Interviewer: The target is a Uma2 family endonuclease from Cyanobacteriota, or possibly one domain of it: MRAARLRRSPRYFGELVPDLVVEIKSQSDRIKPIVKKINKFIQLGAQVGILIDPDEETVTVYRPEGELIVLENEDILTIPELFPGWELPIYELWPPIFTEAETQA

The starting binder is a nanobody, numbered sequentially along its chain: QVQLVESGGGLVQAGGSLRLSCTASGRTDDINSMAWFRQAPGKEREFLATVFVLFDGTYYMDSVKGRFTISRDKGKNTVYLQMDSLKPEDTAVYYCTANLIDSGGAGYWGQGTQVTVSS

A model of the two together, with the target as the first chain:
Amino acid sequence: MRAARLRRSPRYFGELVPDLVVEIKSQSDRIKPIVKKINKFIQLGAQVGILIDPDEETVTVYRPEGELIVLENEDILTIPELFPGWELPIYELWPPIFTEAETQA
Amino acid sequence: QVQLVESGGGLVQAGGSLRLSCTASGRTDDINSMAWFRQAPGKEREFLATVFVLFDGTYYMDSVKGRFTISRDKGKNTVYLQMDSLKPEDTAVYYCTANLIDSGGAGYWGQGTQVTVSS
């Protein structure tokens, strides 16, 4: 079983600033450097930043006005600025978790 | 919990200047960003400017770029909005906001401070 994983936007260099930045936090990552990177892209003109945290099963949405939206498994991610009408239920992002007891039924 | 207290509002003549202050207390080590909004009578709340606390970067809406400057005193957990060349259209209640790195949902808001610009 492989976890679904969003790919990062193309790496930012000089003249190119993406409209959307997506970062996926691994277990070994520190949160502040990732958030700092997202905020730098927003300062440079990105419209939306997304932080995916598989360990917490959350998705955080960053916008220029600084208000954060934290989405959990019961929530639906939308990005109407870029993808009107598109929806992604947060629960669908994570791979199934199996335990030894659950697999022997 | 973060508490935000704005100050520095008042009455000023067109062309004048004011400096607003916003001091944060509580969980200030976890602040991701601080921002200024305003709301004029009968209008929607308007975003003005943000400081990104982790690297002290700033972002401005075009409507205030060049006239307003957001800045931060790192040691005092205080954000300022220096407002120059004020116009009657700048009359509004000005709100300070803060968002935490790990907060779940809406950010924190101050009580607001009134700015009135007379011609």

Designer: Every structure and binding effect described here comes from prediction rather than measurement.

Interviewer: True or false: with G104R in CDR3, the binder no longer binds as well as the starting design.

Designer: False; it is predicted to bind better. The glycine only grazes the target's V70, whereas the arginine forms salt bridges with the target's E56 and E72. A long, positively charged side chain probably suits these acidic loop residues. This candidate becomes the running best.

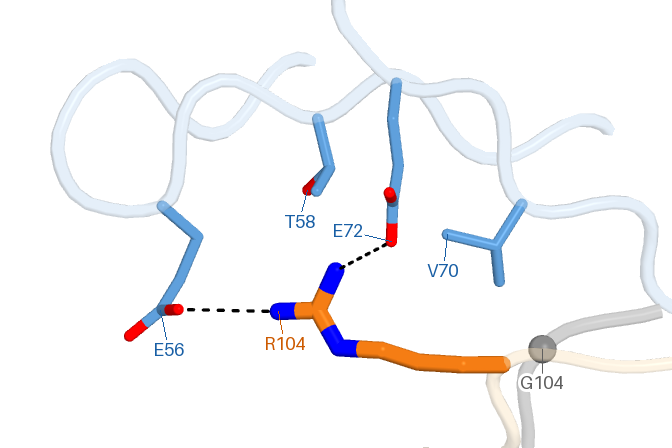
G104R near the target's E56, T58, V70 and E72, with the old side chain in gray, the new one in orange and target residues in blue. In every panel, a dashed line is a polar contact in that particular model; the text goes by what most predictions agree on, which may be fewer bonds.

Interviewer: Is A35V+S103N+G107D harmful or helpful?

Designer: Neither, by prediction, so the running best stands. In CDR1, V35 rests against the target's G66, where alanine only skimmed E65. In CDR3, N103 and D107 make marginal contact. The binder's framework residues F37 and F47 lose their packing on the target's E65 and P64 respectively, and N99 loses its packing on G66, so gains and losses may cancel.

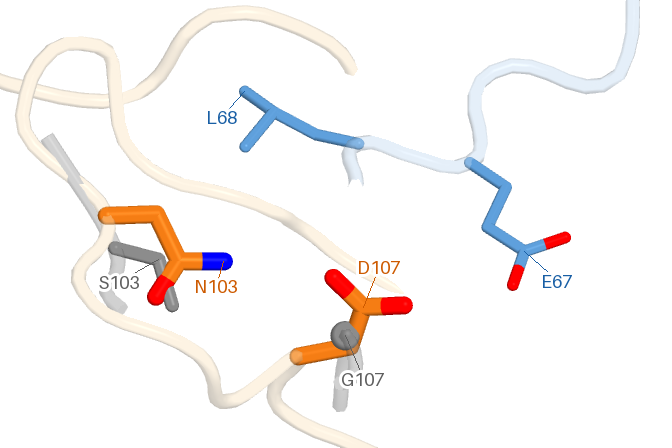
S103N and G107D with the target's E67 and L68.

Interviewer: Is N99A, in CDR3, tolerated without loss of affinity?

Designer: Yes, predicted affinity is about unchanged, and the mutation is not kept. The asparagine hydrogen-bonds to the target's backbone at G66 and L68 and lies along that loop, which alanine hardly reaches. Those bonds seem to add little overall, perhaps because water serves the loop about as well.

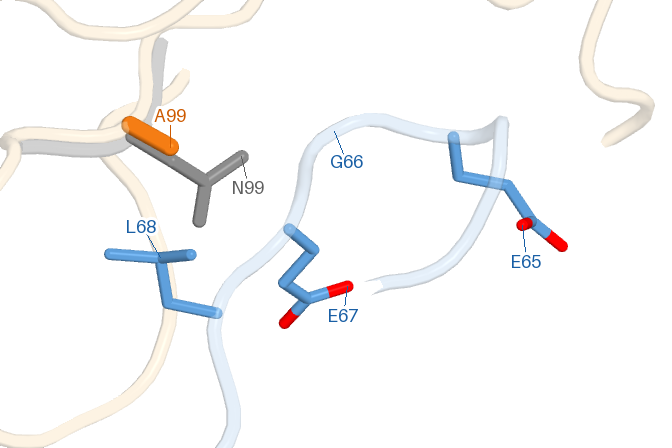
N99A beside the target's E65 to L68.

Interviewer: Does D29E+T58Y+R104K hurt binding?

Designer: Yes, predicted binding falls. In CDR1, E29 remains at the fringe of the target's K32. In CDR2, Y58 keeps the hydrogen bond to the target's Q43, which uses the binder's backbone. Lysine at 104 keeps the charge but loses both salt bridges, and the binder's L54 comes away from K32. Either loss could matter, but the mutations can't be judged separately.

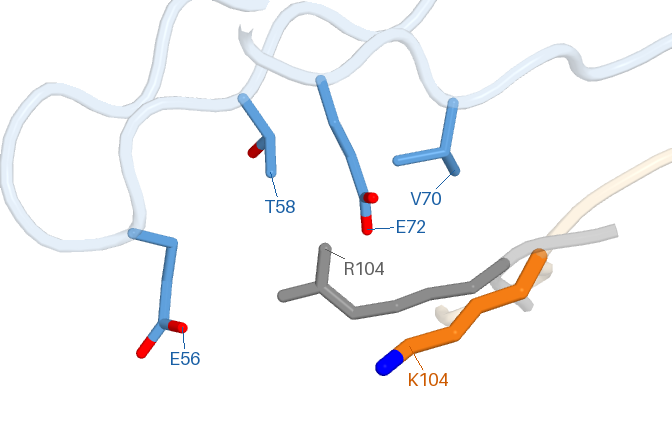
R104K with the target's E56, T58, V70 and E72.

Interviewer: Does G105V make this a better binder?

Designer: No, it is predicted to be no different. This CDR3 glycine brushes the target's L68, and valine finds no lasting contact for its extra hydrophobic surface. The binder's L54 again leaves the target's K32, which suggests that contact is dispensable. The running best still carries only G104R.

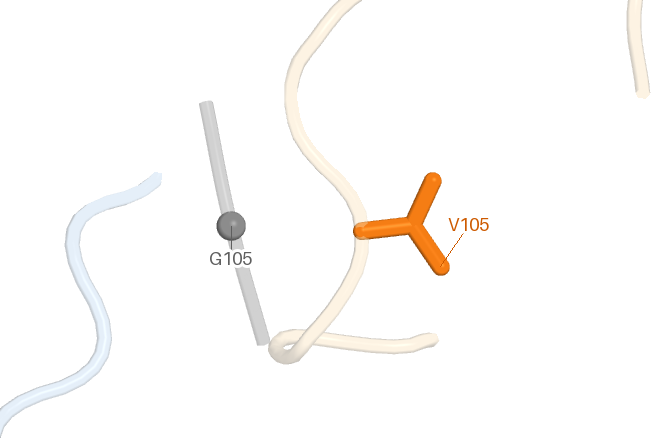
G105V, with no target residue near enough to be drawn.

Interviewer: True or false: with S33N+Y59F+I101P, the binder no longer binds as well as the running best.

Designer: True; it is predicted to bind far less well, and no reliable complex emerges. In the running best, S33 of CDR1 hydrogen-bonds to the target's G66 backbone, Y59 of CDR2 leans on P64, and I101 of CDR3 meets the helical I31 and K32. Proline could distort CDR3, or asparagine could misplace the hydrogen bond, but neither is tested alone.

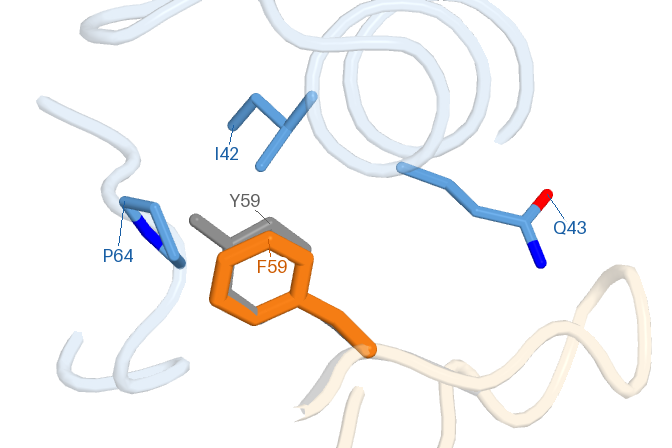
Y59F overlaid on the earlier pose, with the target's I42, Q43 and P64.

Interviewer: Is F52L+L54I+Y59T, all in CDR2, harmful or helpful?

Designer: Very harmful in the prediction, which cannot place the binder with confidence. Beforehand, the binder's F52 lies against N39 and Q43 of the target's helix, L54 against K32, V35 and K36, and Y59 against the loop's P64. Removing two aromatic rings and moving the leucine's branch point may spoil that close fit.

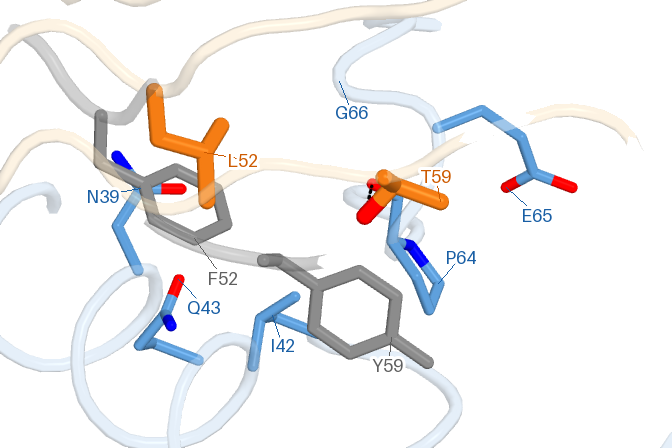
F52L and Y59T with the target's N39, I42, Q43 and P64 to G66.

Interviewer: Is N32M+F55T+R104W tolerated without loss of affinity?

Designer: No, much predicted affinity is lost, and the binder docks differently. In CDR1, methionine replaces a hydrogen bond to the target's N39 with packing on N39 and Q43. In CDR2, F55 had covered the target's K36, N39, K40 and Q43; threonine instead bonds to the Q43 backbone and touches L44. Tryptophan gives up arginine's salt bridges for glancing contacts. The new contacts apparently don't make up for the old.

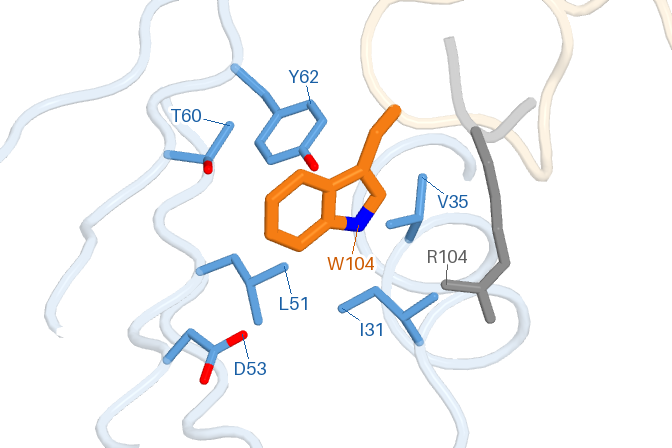
R104W near the target's I31, V35, T60 and Y62, with the old binder overlaid on the new pose.

Interviewer: Does R104N hurt binding?

Designer: Yes, severely in the prediction, leaving no trustworthy binding arrangement. Asparagine is shorter and neutral, so it cannot form salt bridges with the target's E56 and E72. That is probably only part of the reason, since the starting design docks with glycine here.

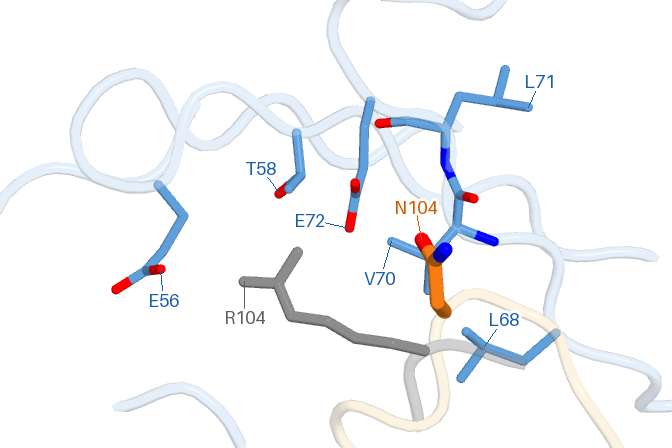
R104N overlaid on the earlier pose, with the target's E56, T58, V70 and E72.

Interviewer: Does N99Y+L100F+G107R, all in CDR3, make this a better binder?

Designer: No, it is predicted to be a worse one. Tyrosine lies along the target's G66 to L68 without the hydrogen bonds, while F100 and R107 stay peripheral. The binder's D30 even gains a salt bridge to the target's K32, and I101 reaches V35. Since N99A sheds the same hydrogen bonds harmlessly, added bulk is a plausible cause, though the contacts don't settle it.

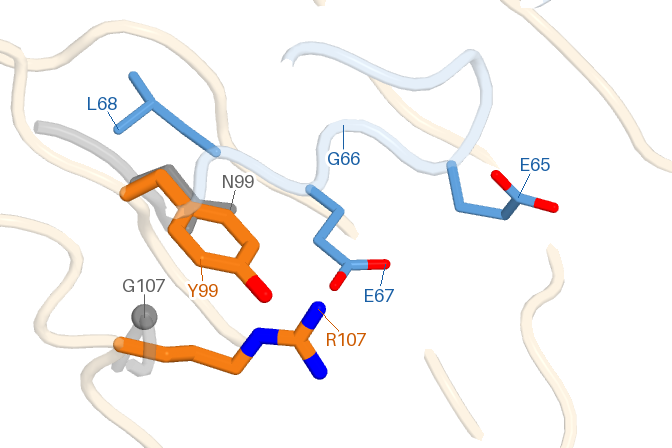
N99Y and G107R beside the target's E65 to L68.

Interviewer: True or false: with L54Y, the binder no longer binds as well as the running best.

Designer: True; predicted binding is far weaker. Tyrosine meets the same target residues as leucine: K32, V35 and K36. Elsewhere, the binder's I101 gains contact with V35, but R104 loses its salt bridge to E56. The larger ring may alter how the binder sits on the helix, with effects reaching CDR3.

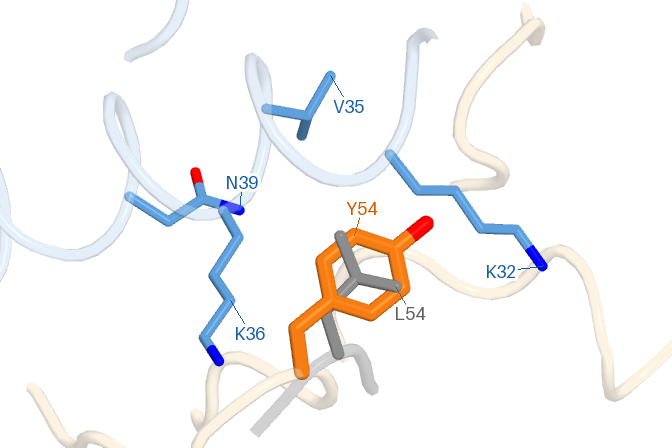
L54Y against the target's K32, V35, K36 and N39.

Interviewer: Is N32R harmful or helpful?

Designer: Strongly harmful, the prediction says, with no dependable docking. The binder's asparagine hydrogen-bonds to the target's N39. Arginine is much longer and brings positive charge toward a lysine-rich helix, so crowding and repulsion are both plausible.

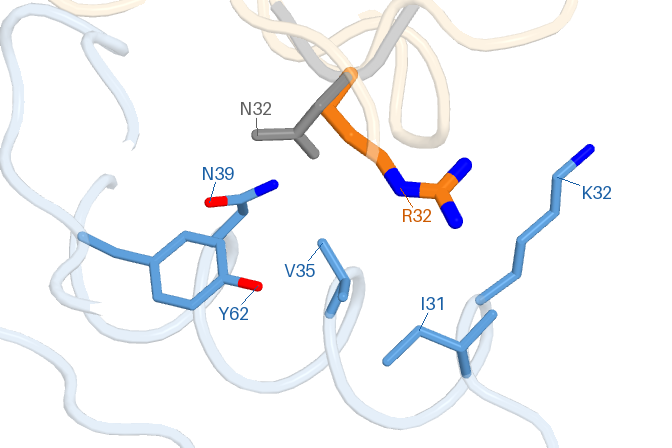
N32R overlaid on the earlier pose, with the target's I31, K32, V35, N39 and Y62.

Interviewer: Is F52L alone tolerated without loss of affinity?

Designer: No, predicted affinity drops sharply and the binder's position becomes uncertain. Leucine is still hydrophobic, but it lacks the broad, flat face that phenylalanine presents to the target's N39 and Q43. This mutation could by itself account for the earlier F52L+L54I+Y59T result.

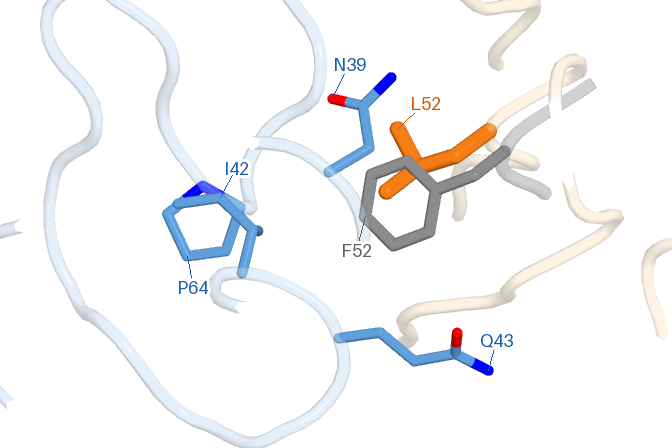
F52L with the target's N39, I42, Q43 and P64.

Interviewer: Does S33T+N99S+A106G hurt binding?

Designer: No, it is predicted to help. The binder's T33 keeps the hydrogen bond to the target's G66 backbone and adds packing there, plausibly through its extra methyl group. S99 also bonds to G66 and rests on L68, though it loses asparagine's bond to L68. In CDR3, G106 comes just within reach of L68. Small residues seem to fit this loop, but no one mutation can take the credit. All three join G104R in the running best, where R104 now pairs only with the target's E56.

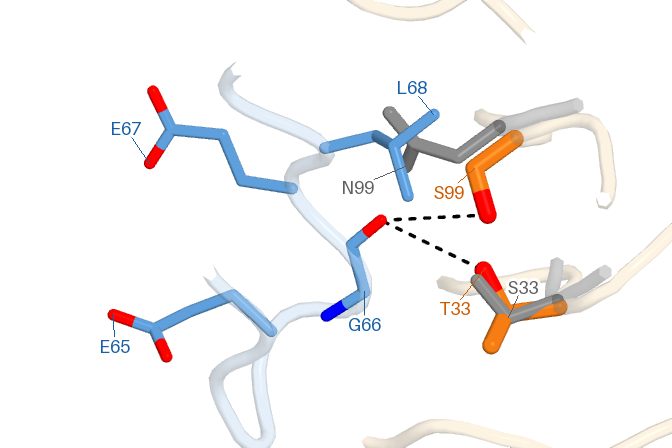
N99S and S33T beside the target's E65 to L68.

Interviewer: Does D102E+S103T+R104K, all in CDR3, make this a better binder?

Designer: No, predicted binding is about the same, so the running best is unchanged. E102 just reaches the target's I31, and T103 loses serine's faint contacts. K104 gives up the E56 salt bridge and only skims V70 and E72. The bridge is therefore not essential in this setting; a positive charge near the acidic patch may suffice, or the other mutations may compensate.

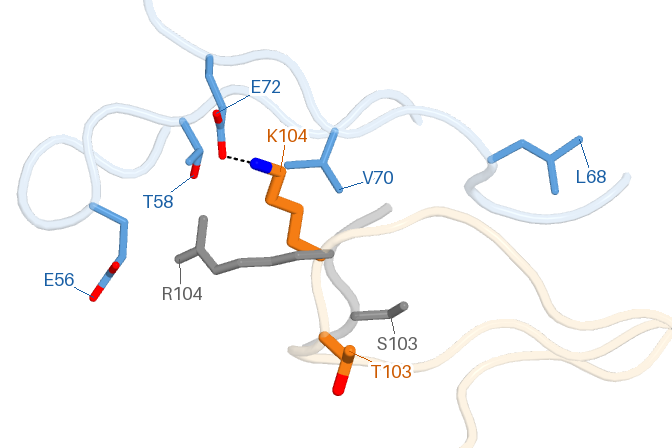
R104K and S103T with the target's E56, T58, L68, V70 and E72.

Interviewer: True or false: with F55V+G57V+L100E, the binder no longer binds as well as the running best.

Designer: True, and the predicted loss is large. V55 still meets the target's K36 and K40 but no longer reaches N39 or Q43. Nearby in CDR2, V57 presses on Q43, and E100 stays at the edge of L68. Reduced coverage of the helix is a likely contributor, though replacing a glycine may also strain CDR2.

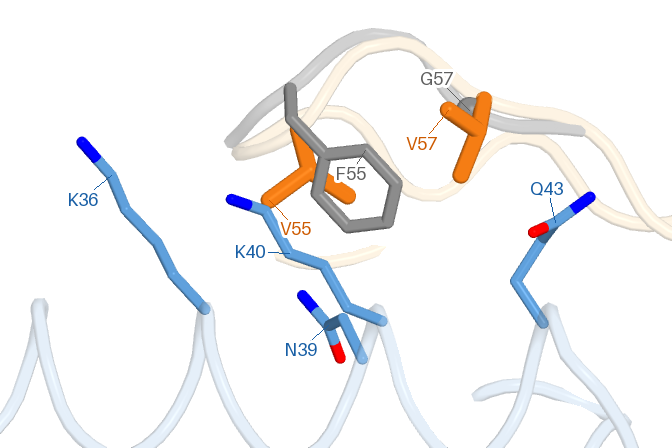
F55V and G57V against the target's K36, N39, K40 and Q43.

Interviewer: Is D29N+F55M+D102K harmful or helpful?

Designer: Very harmful, according to the prediction. M55 touches the same helix residues as phenylalanine, N29 gains a backbone hydrogen bond with the target's K32, and K102 meets I31 and forms a salt bridge with E56. But the binder shifts, its R104 loses E56, and its T33 loses the bond to G66. The new lysine may compete with the arginine, or flexible methionine may seat CDR2 less firmly than a ring.

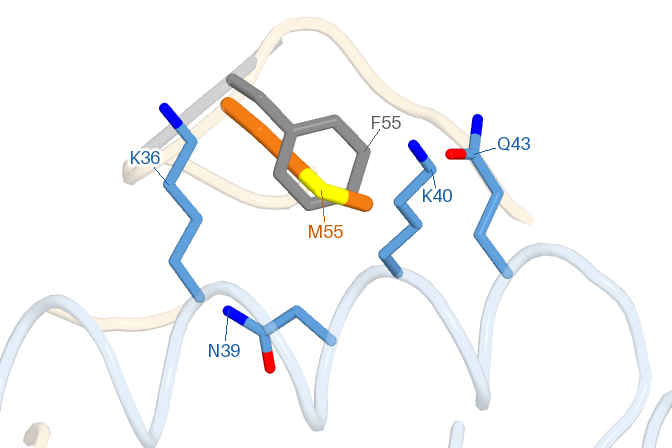
F55M against the target's K36, N39, K40 and Q43.

Interviewer: Is R104A tolerated without loss of affinity?

Designer: No, predicted affinity falls steeply, and no convincing complex forms. Alanine has neither the reach nor the charge to pair with the target's E56. With lysine tolerated in one candidate, this points to a preference for positive charge, although the contacts don't explain why glycine docks and alanine does not.

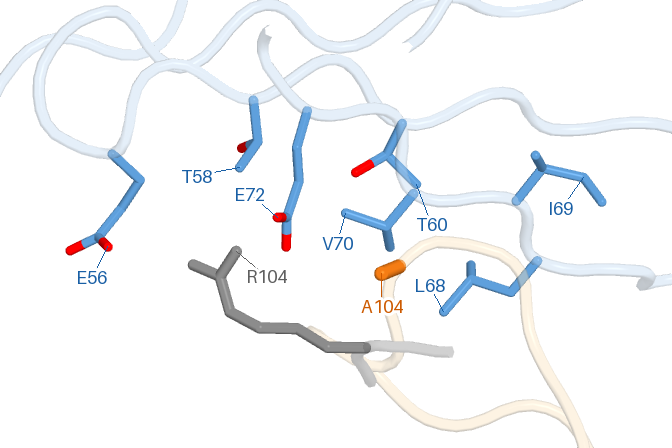
R104A overlaid on the earlier pose, with the target's E56, T58, V70 and E72.

Interviewer: Does F52L+G57N+I101E hurt binding?

Designer: Yes, greatly in the prediction, with no reliable placement of the binder. Its F52 had been lying against the target's N39, I42 and Q43, G57 near Q43, and I101 against I31 and K32. A charge beside hydrophobic I31 could be costly, but F52L alone does comparable damage on the earlier design, so we learn little about the other two.

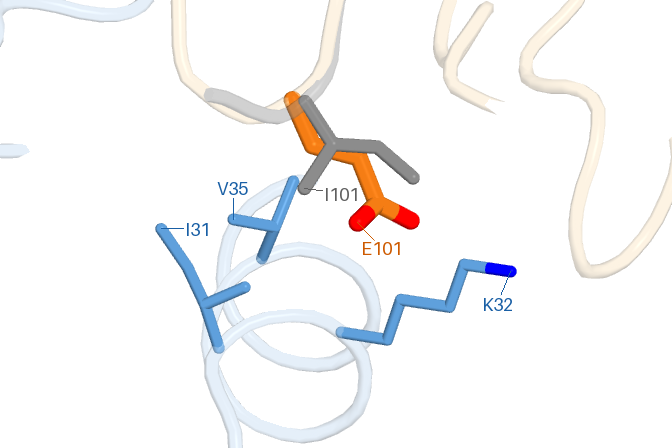
I101E overlaid on the earlier pose, with the target's I31, K32 and V35.

Interviewer: Which design comes out best overall?

Designer: The one carrying S33T+N99S+G104R+A106G. It is predicted to bind far better than the start, with moderate confidence in the interface. Its sequence is: QVQLVESGGGLVQAGGSLRLSCTASGRTDDINTMAWFRQAPGKEREFLATVFVLFDGTYYMDSVKGRFTISRDKGKNTVYLQMDSLKPEDTAVYYCTASLIDSRGGGYWGQGTQVTVSS

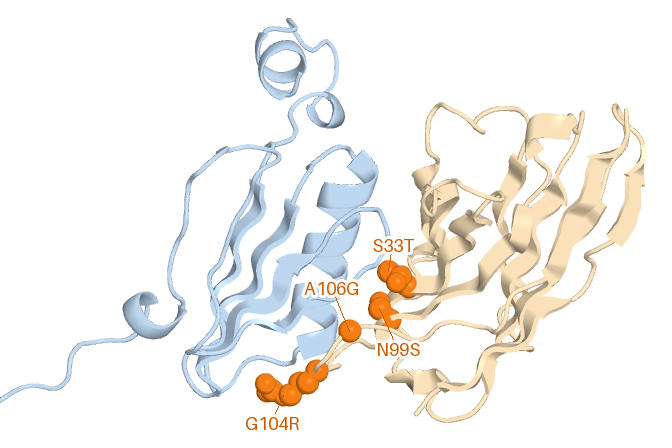
The final complex, with the target in pale blue, the binder in pale orange and side chains that differ from the start as orange spheres.

Interviewer: What does this target want from a binder?

Designer: Against the target's helix from I31 to Q43, the predictions favor a closely fitted set of binder residues: an aromatic ring at 52, leucine at 54 and a compact hydrogen-bonding asparagine at 32. Phenylalanine at 55 and isoleucine at 101 also look worth keeping, though they change only alongside other mutations.

Along the target's loop from P64 to L68, they favor small side chains such as T33 and S99, which bond to the backbone as the binder's T50 does, with F37, F47 and Y59 supplying aromatic packing. Near the target's E56 and E72, they favor a long, positive side chain at 104, with arginine best supported.

They argue against leucine at 52, tyrosine at 54, arginine at 32, and alanine or asparagine at 104. They also caution against adding contacts at the cost of the existing fit, since several candidates gain new ones yet are predicted to bind less well.